# Shaping a minibinder against an NTF2 family protein

The starting design is a helical minibinder of 76 residues, modelled against a bacterial nuclear transport factor 2 (NTF2) family protein. All structures and binding outcomes here are computed predictions, with no experiment behind them.

Starting binder: NEFAEDAKDLVEREIEKAEENGEDDFKELLEMLLEQVENYEDDPDDEDYKSRLRLFLQFFSFVLGGEFYDMYMAMR

Target (possibly a single domain): MFFQSAQGATPKDNAALVTDYLHALFFDKDLNAVEQYWGTQMIQHNPTLPDGHAVLRQIIGKLGPDFKYEQGLTMNKGNFVMVHGRYTGWGPKPMVGVDIFRIENGKVVEHWDVLQEEVPADKSPNGHAMFPAK

This is the structural model for those sequences.
Amino acid sequence: MFFQSAQGATPKDNAALVTDYLHALFFDKDLNAVEQYWGTQMIQHNPTLPDGHAVLRQIIGKLGPDFKYEQGLTMNKGNFVMVHGRYTGWGPKPMVGVDIFRIENGKVVEHWDVLQEEVPADKSPNGHAMFPAK
Amino acid sequence: NEFAEDAKDLVEREIEKAEENGEDDFKELLEMLLEQVENYEDDPDDEDYKSRLRLFLQFFSFVLGGEFYDMYMAMR
Repeated sequence: MFFQSAQGATPKDNAALVTDYLHALFFDKDLNAVEQYWGTQMIQHNPTLPDGHAVLRQIIGKLGPDFKYEQGLTMNKGNFVMVHGRYTGWGPKPMVGVDIFRIENGKVVEHWDVLQEEVPADKSPNGHAMFPAK
Repeated sequence: NEFAEDAKDLVEREIEKAEENGEDDFKELLEMLLEQVENYEDDPDDEDYKSRLRLFLQFFSFVLGGEFYDMYMAMR
């Protein structure tokens, strides 16, 4: 996997950037990824979090050994990247949701999310899983 | 309100842990949760206070699990 530098990043490059960020942060558990991939400011839209990446670093640092993130469908439009994903081992129930990132000059600068507790397919009226979207 | 007192006790214990661990930003996040508990305690029938507290408890049940999950489930 390779990166294009901050200048000249294209929409396809933005999705690759976010994929590498998520891999570094959640799979490699590299807390320095927060500083490596985010700009000097982090604008946060999660209604329980303040702006800034320092609290995120501390939250991720509390991940237990059973934590797992599964990246699913990843789409981009312009400077925005949307990632469907599944979180397990972070609390008593899996969560499924979408994370949205805005990229500026090859850096992540803004974040939104919506997350929902996973309902297993066999407990759903339609019998279909919430994750992945293919 | 017994639920609010129990929630405050839990959150204050976690604030102490964050302080001991030098986790100043996480401590600040816990202080935001404490504020939500206190708002709820002041007016438990306020739908916005209830909704905010539920949202924060859900988030902390995700991050810390355990007693936060129990509190979240008791409130829902």

The binder's second helix lays D25, F26 and L29 against the target helix spanning A54 to K62. Its third helix crosses the target's P47–L49 loop and reaches target W90, while its fourth touches target P92.

Each variant is built on the template, the best design so far, and replaces it only by improving on it. Residues belong to the binder unless marked as the target's.

## The W90 patch and the T48 loop

Problem: With D25A, F62M and R76Q, would the complex be more or less stable?

Solution: More stable, by prediction, and this becomes the template. A25 keeps the packing on target A54 and V55 and the backbone hydrogen bond to target Q58; alanine plausibly suits that nonpolar spot better than a charge. M62 stays against target W90 but loses the hydrogen bonds to target W90 and G91 and the contact with target M95. Position 76 makes no lasting contact. No single edit can be credited.

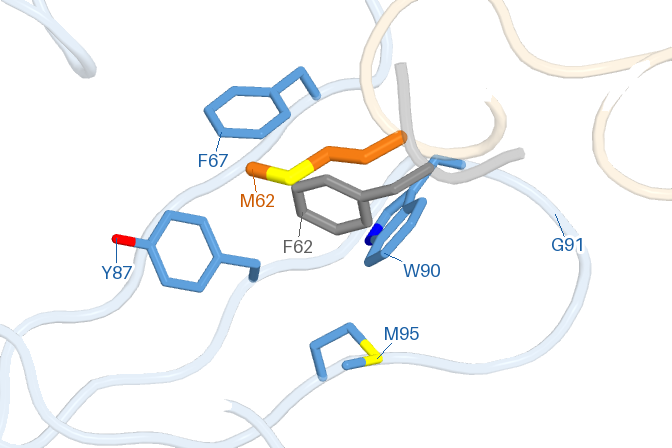
F62M beside target W90, G91 and M95, with the old side chain gray, the new one orange and target residues blue. Here and below, any dashes link polar atoms that lie close in one sampled model; the text counts only contacts that most of the models share.

Problem: Are L55A and F59L expected to increase affinity?

Solution: No; little change is expected, and the template stays. A55 leaves target P47 and only grazes target T48. L59 keeps target T48 but loses target L49 and I59. Bulk at these two positions seems dispensable.

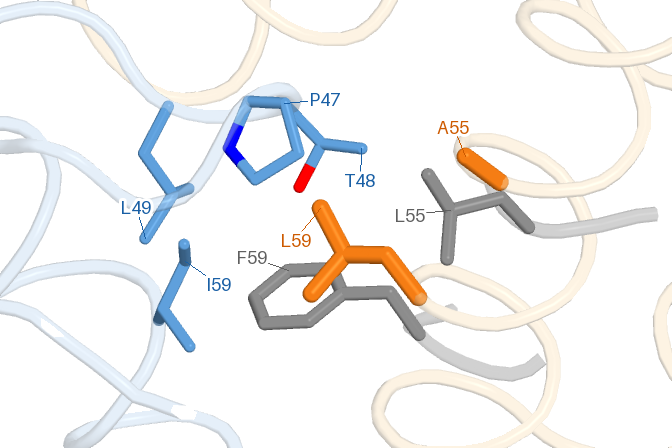
L55A and F59L beside target P47, T48, L49 and I59.

Problem: What do L55Q and F56W do to the strength of the complex?

Solution: They strengthen it in the model, and both are carried forward. Q55 trades leucine's packing on target P47 and T48 for a light touch on the latter. W56 rests on target T48 as phenylalanine did. These contacts do not explain the gain.

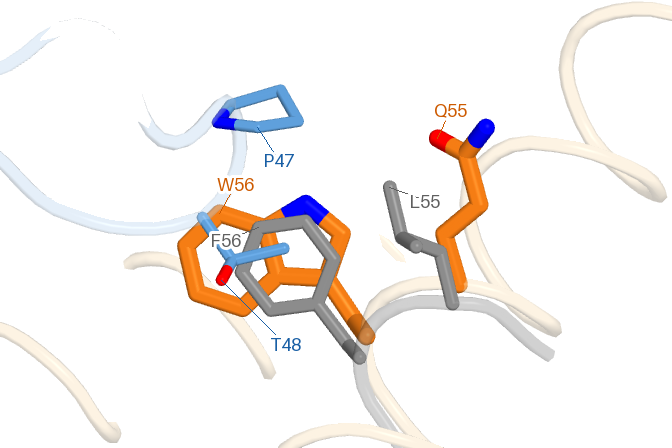
L55Q and F56W beside target P47 and T48.

Problem: Are F59I and L64S likely to hurt the interaction?

Solution: Yes, severely, by prediction, so neither is kept. F59 had covered target T48, L49 and I59, and L64 had brushed target K62; now the binder cannot be placed reliably. Isoleucine's branching or the loss of a nonpolar side chain at 64 may unsettle the third helix.

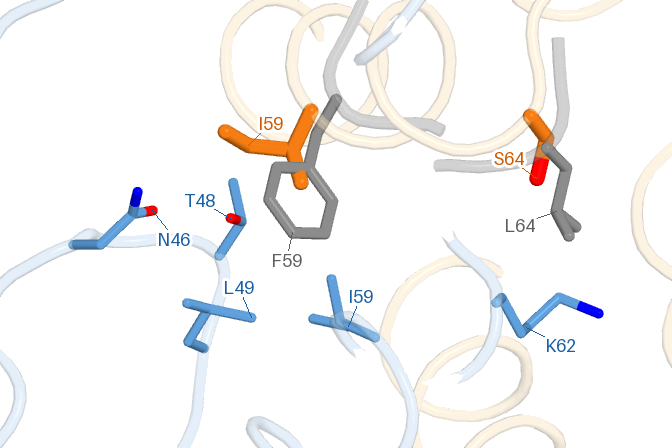
F59I and L64S with target T48, L49, I59 and K62.

## The target helix and its neighboring loop

Problem: Which binds more tightly, the template or the E23K, L29M, V63P variant?

Solution: The template, by a wide predicted margin. The variant has no dependable binding mode. Lysine puts a like charge where E23 formed a salt bridge with target K62, and proline may distort the helix where V63 met target I59 and W90. The effect of replacing L29, which lay on target L49, V55 and I59, cannot be separated out.

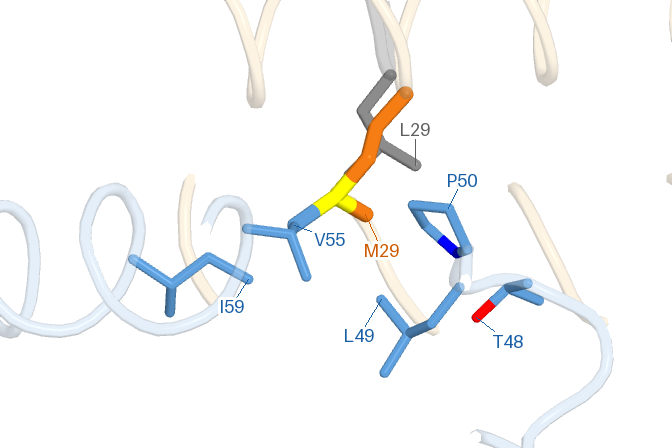
L29M with target L49, V55 and I59.

Problem: Would E23D and A25R make the complex more or less stable?

Solution: Much less stable in the model, and both are dropped. The binder's placement becomes uncertain. The shorter aspartate may struggle to reach target K62, and arginine may crowd alanine's seat on target A54 and V55.

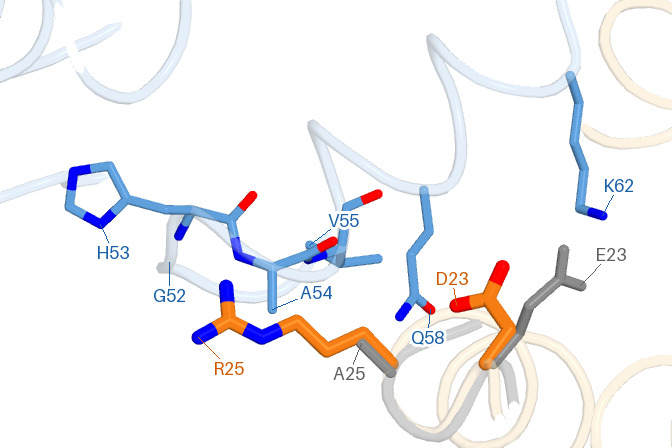
E23D and A25R, laid onto the earlier design's pose, with target A54, V55, Q58 and K62.

Problem: Should R52Y and L64D raise affinity?

Solution: No; a large decrease is expected, and the template stays. Y52 retains the hydrogen bond to the backbone of target P47, and D64 still skims target K62, so the contacts offer no explanation. Possibly position 64 needs a nonpolar residue to support the binder's fold.

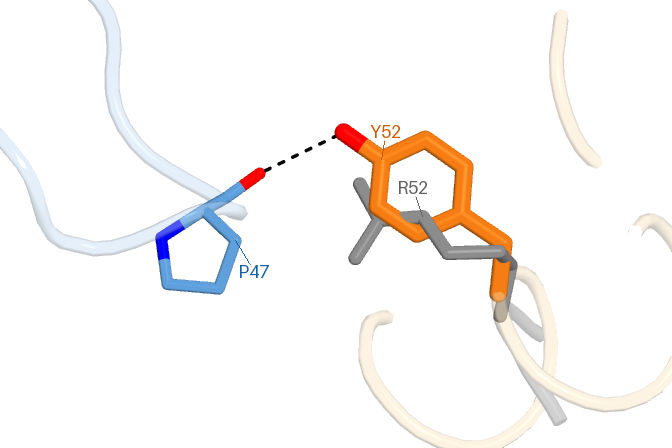
R52Y beside target P47.

Problem: How do E23L, A25V and M62V affect the strength of the complex?

Solution: They are predicted to weaken it greatly and are discarded. No convincing arrangement emerges. Leucine cannot form the salt bridge with target K62, and valine adds bulk at 25. At 62, valine probably lacks the reach of methionine, which in this template spans target W90, M95 and L115.

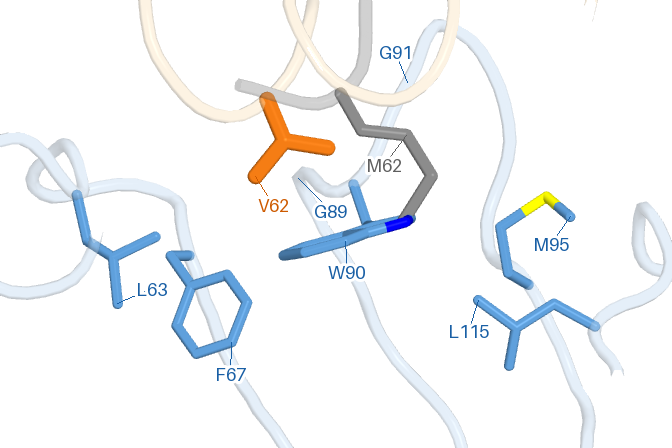
M62V with target W90, M95 and L115.

Problem: Is the interaction likely to suffer from R52L, W56Y and L57F?

Solution: Yes, predicted binding falls, and the template stays. L52 lies against target P47 without arginine's hydrogen bond, a possible cost. Y56 keeps target T48, and position 57 remains off the interface. Elsewhere, L29 loses target I59, M32 loses target P50 and F59 loses target T48, suggesting a shifted fit.

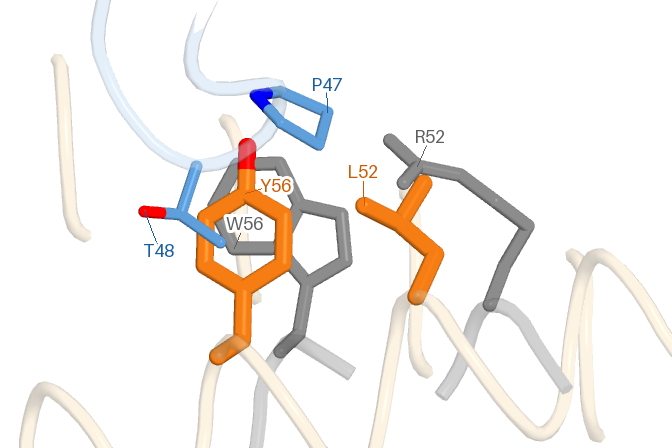
R52L and W56Y beside target P47 and T48.

Problem: Compare the L29K, L64G variant with the template: which binds more tightly?

Solution: The template is predicted to bind far more tightly and is retained. The variant finds no trustworthy fit. Lysine brings a charge to leucine's nonpolar site on target L49, V55 and I59, while glycine may loosen the third helix near target K62.

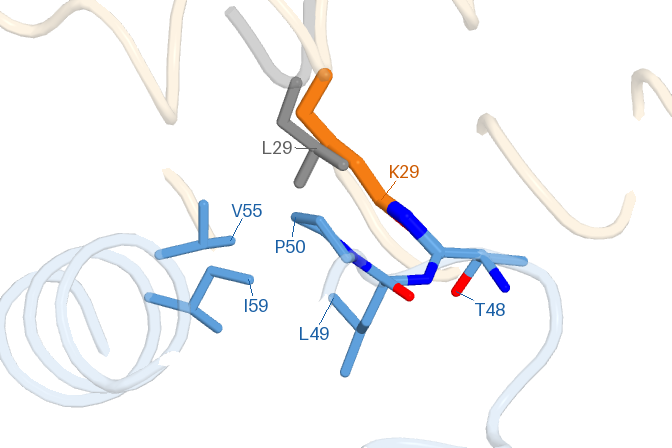
L29K with target L49, V55 and I59.

Problem: If W56Y and F59T went in, would the complex be more or less stable?

Solution: More stable, as computed, giving a new template. Y56 preserves the packing on target T48. T59 exchanges phenylalanine's packing on target T48, L49 and I59 for a hydrogen bond to target T48. A small polar partner may suit that threonine, although the two edits are not tested separately.

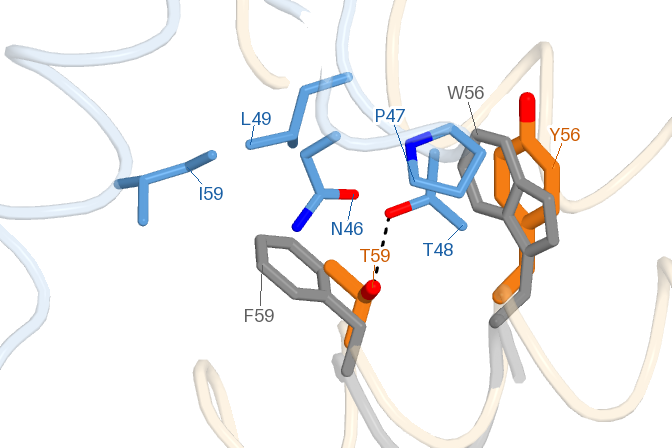
W56Y and F59T beside target T48, L49 and I59.

Problem: Are A25Y and T59F expected to increase affinity?

Solution: No; a steep drop is expected, and neither is kept. F59 meets target L49 and I59 but forfeits the hydrogen bond to target T48. Y25 keeps alanine's contacts and adds packing on target Q58. V63 moves from target I59 to target W90, and M62 gains a backbone hydrogen bond with target G91. The two rings may force a poorer seating.

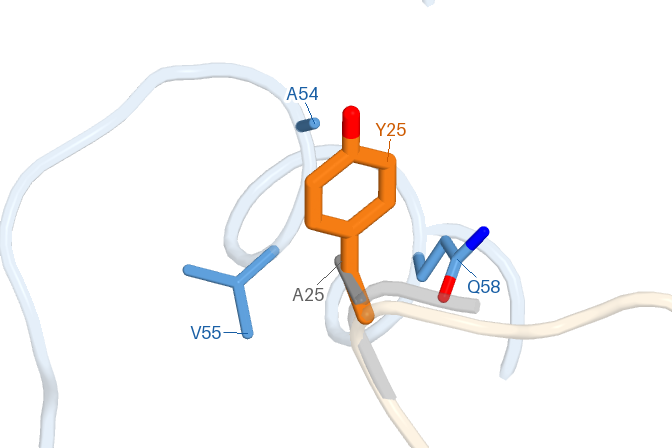
A25Y beside target A54, V55 and Q58.

Problem: What do L29Y, T59Q and Y69W do to the strength of the complex?

Solution: Nothing notable is predicted, so the template stays. Y29 keeps leucine's partners, adds target T48 and P50, and hydrogen-bonds to the backbone of target T48. Q59 preserves threonine's hydrogen bond and adds packing, while W69 covers target G91 as well as P92. A25 loses its backbone hydrogen bond to target Q58, which may offset these additions.

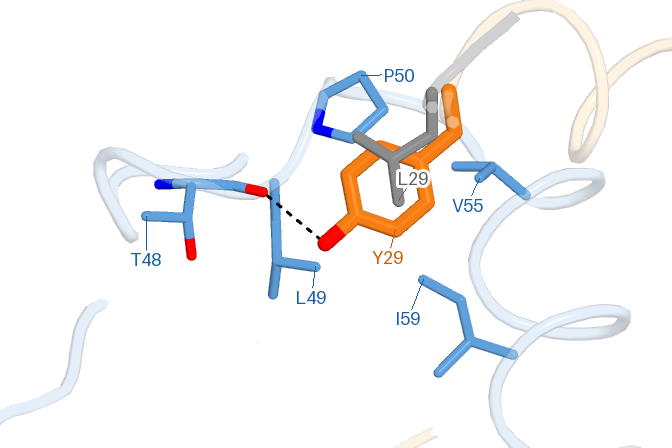
L29Y beside target T48, L49, P50, V55 and I59.

Problem: Would F26K and R52S be likely to harm binding?

Solution: Yes, the predicted harm is large, and both are dropped. The model cannot settle where the binder sits. F26 had rested on target Q58, I59 and K62, and lysine may be repelled by the last of these. Serine is probably too short to copy arginine's bond to target P47.

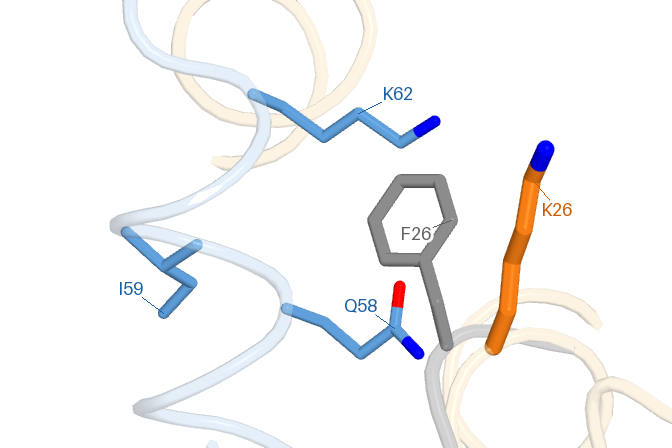
F26K with target Q58, I59 and K62.

## Around target W90, K93 and M95

Problem: Which holds the target more tightly, the A25D, F26M, M62F variant or the template?

Solution: The template, by far in the prediction, so it stays. D25 loses target V55, both D25 and M26 lose their backbone hydrogen bonds to target Q58, and M26 and L29 lose target I59. F62 keeps target W90 and M95 but misses target L115. A looser grip on the target helix probably contributes.

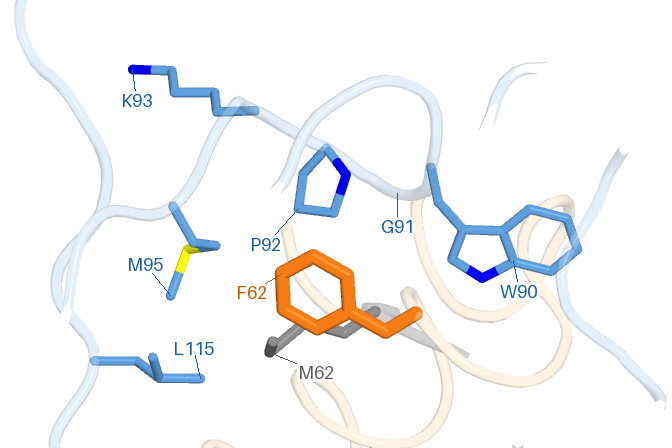
M62F beside target W90, M95 and L115.

Problem: With L64M and M73E, would the complex be more or less stable?

Solution: More stable in the model, and both join the template. M64 settles against target K62, which leucine only brushed. Position 73, previously without a lasting contact, forms a salt bridge with target K93, though it also nears the like-charged target E117. Binder Q58 gains contact with target M95. Together, the gains seem to outweigh any repulsion.

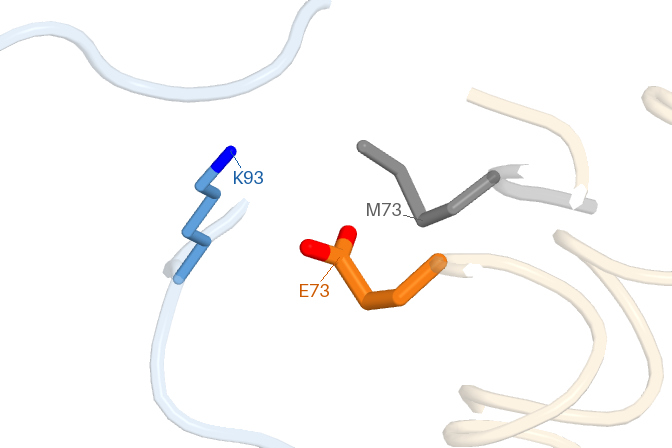
M73E beside target K93.

Problem: Are T59F, M62F and M64L expected to raise affinity?

Solution: No; a large decrease is expected, and the template stands. F59 again swaps the hydrogen bond to target T48 for packing on target L49 and I59. F62 leaves target L115 and picks up target F67, T88 and G89, while L64 still meets target K62. Target E117 loses its salt bridge with binder R54 and bonds to binder Q58 instead. The rings may be displacing the third helix.

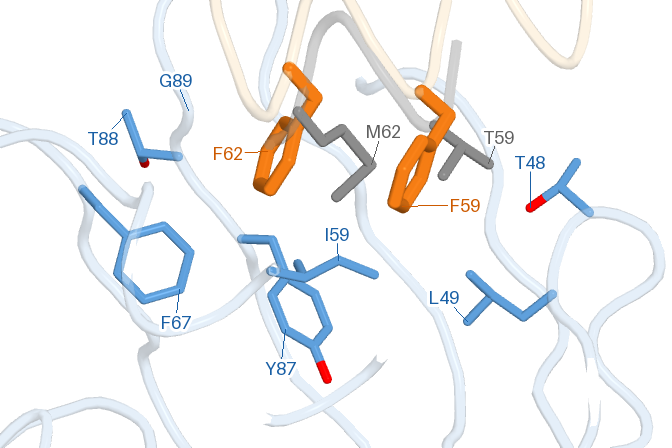
T59F and M62F with target T48, L49, I59, F67 and Y87.

## The whole interface

The best design is the L64M, M73E variant, which also carries D25A, L55Q, F56Y, F59T, F62M and R76Q relative to the start. It is predicted to bind far better than the starting design, with a confidently modelled interface.

Final binder: NEFAEDAKDLVEREIEKAEENGEDAFKELLEMLLEQVENYEDDPDDEDYKSRLRQYLQTFSMVMGGEFYDMYEAMQ

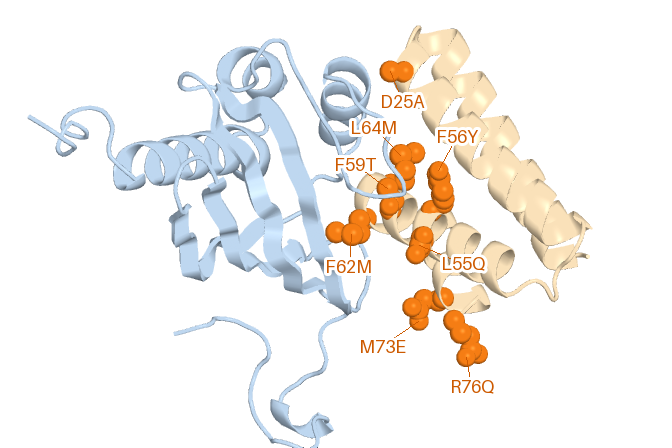
The final complex, with the target pale blue, the binder pale orange and side chains that differ from the start as orange spheres.

Because the edits come in groups, preferences at single positions are inferences. Along the target helix, the predictions favor glutamate at 23 for target K62, a small alanine at 25, phenylalanine at 26, and leucine at 29, where tyrosine appears tolerated. At the target's P47–T48 loop, they favor arginine at 52, an aromatic ring at 56 and a hydrogen-bonding residue such as threonine at 59. Flexible methionine suits 62, against target W90, M95 and L115. Position 64 fares best with a sizeable nonpolar side chain, and glutamate at 73 can pair with target K93.

The predictions argue against bulk or charge at 25, lysine at 23, 26 or 29, restoring phenylalanine at 59 or 62, proline at 63, and serine, aspartate or glycine at 64.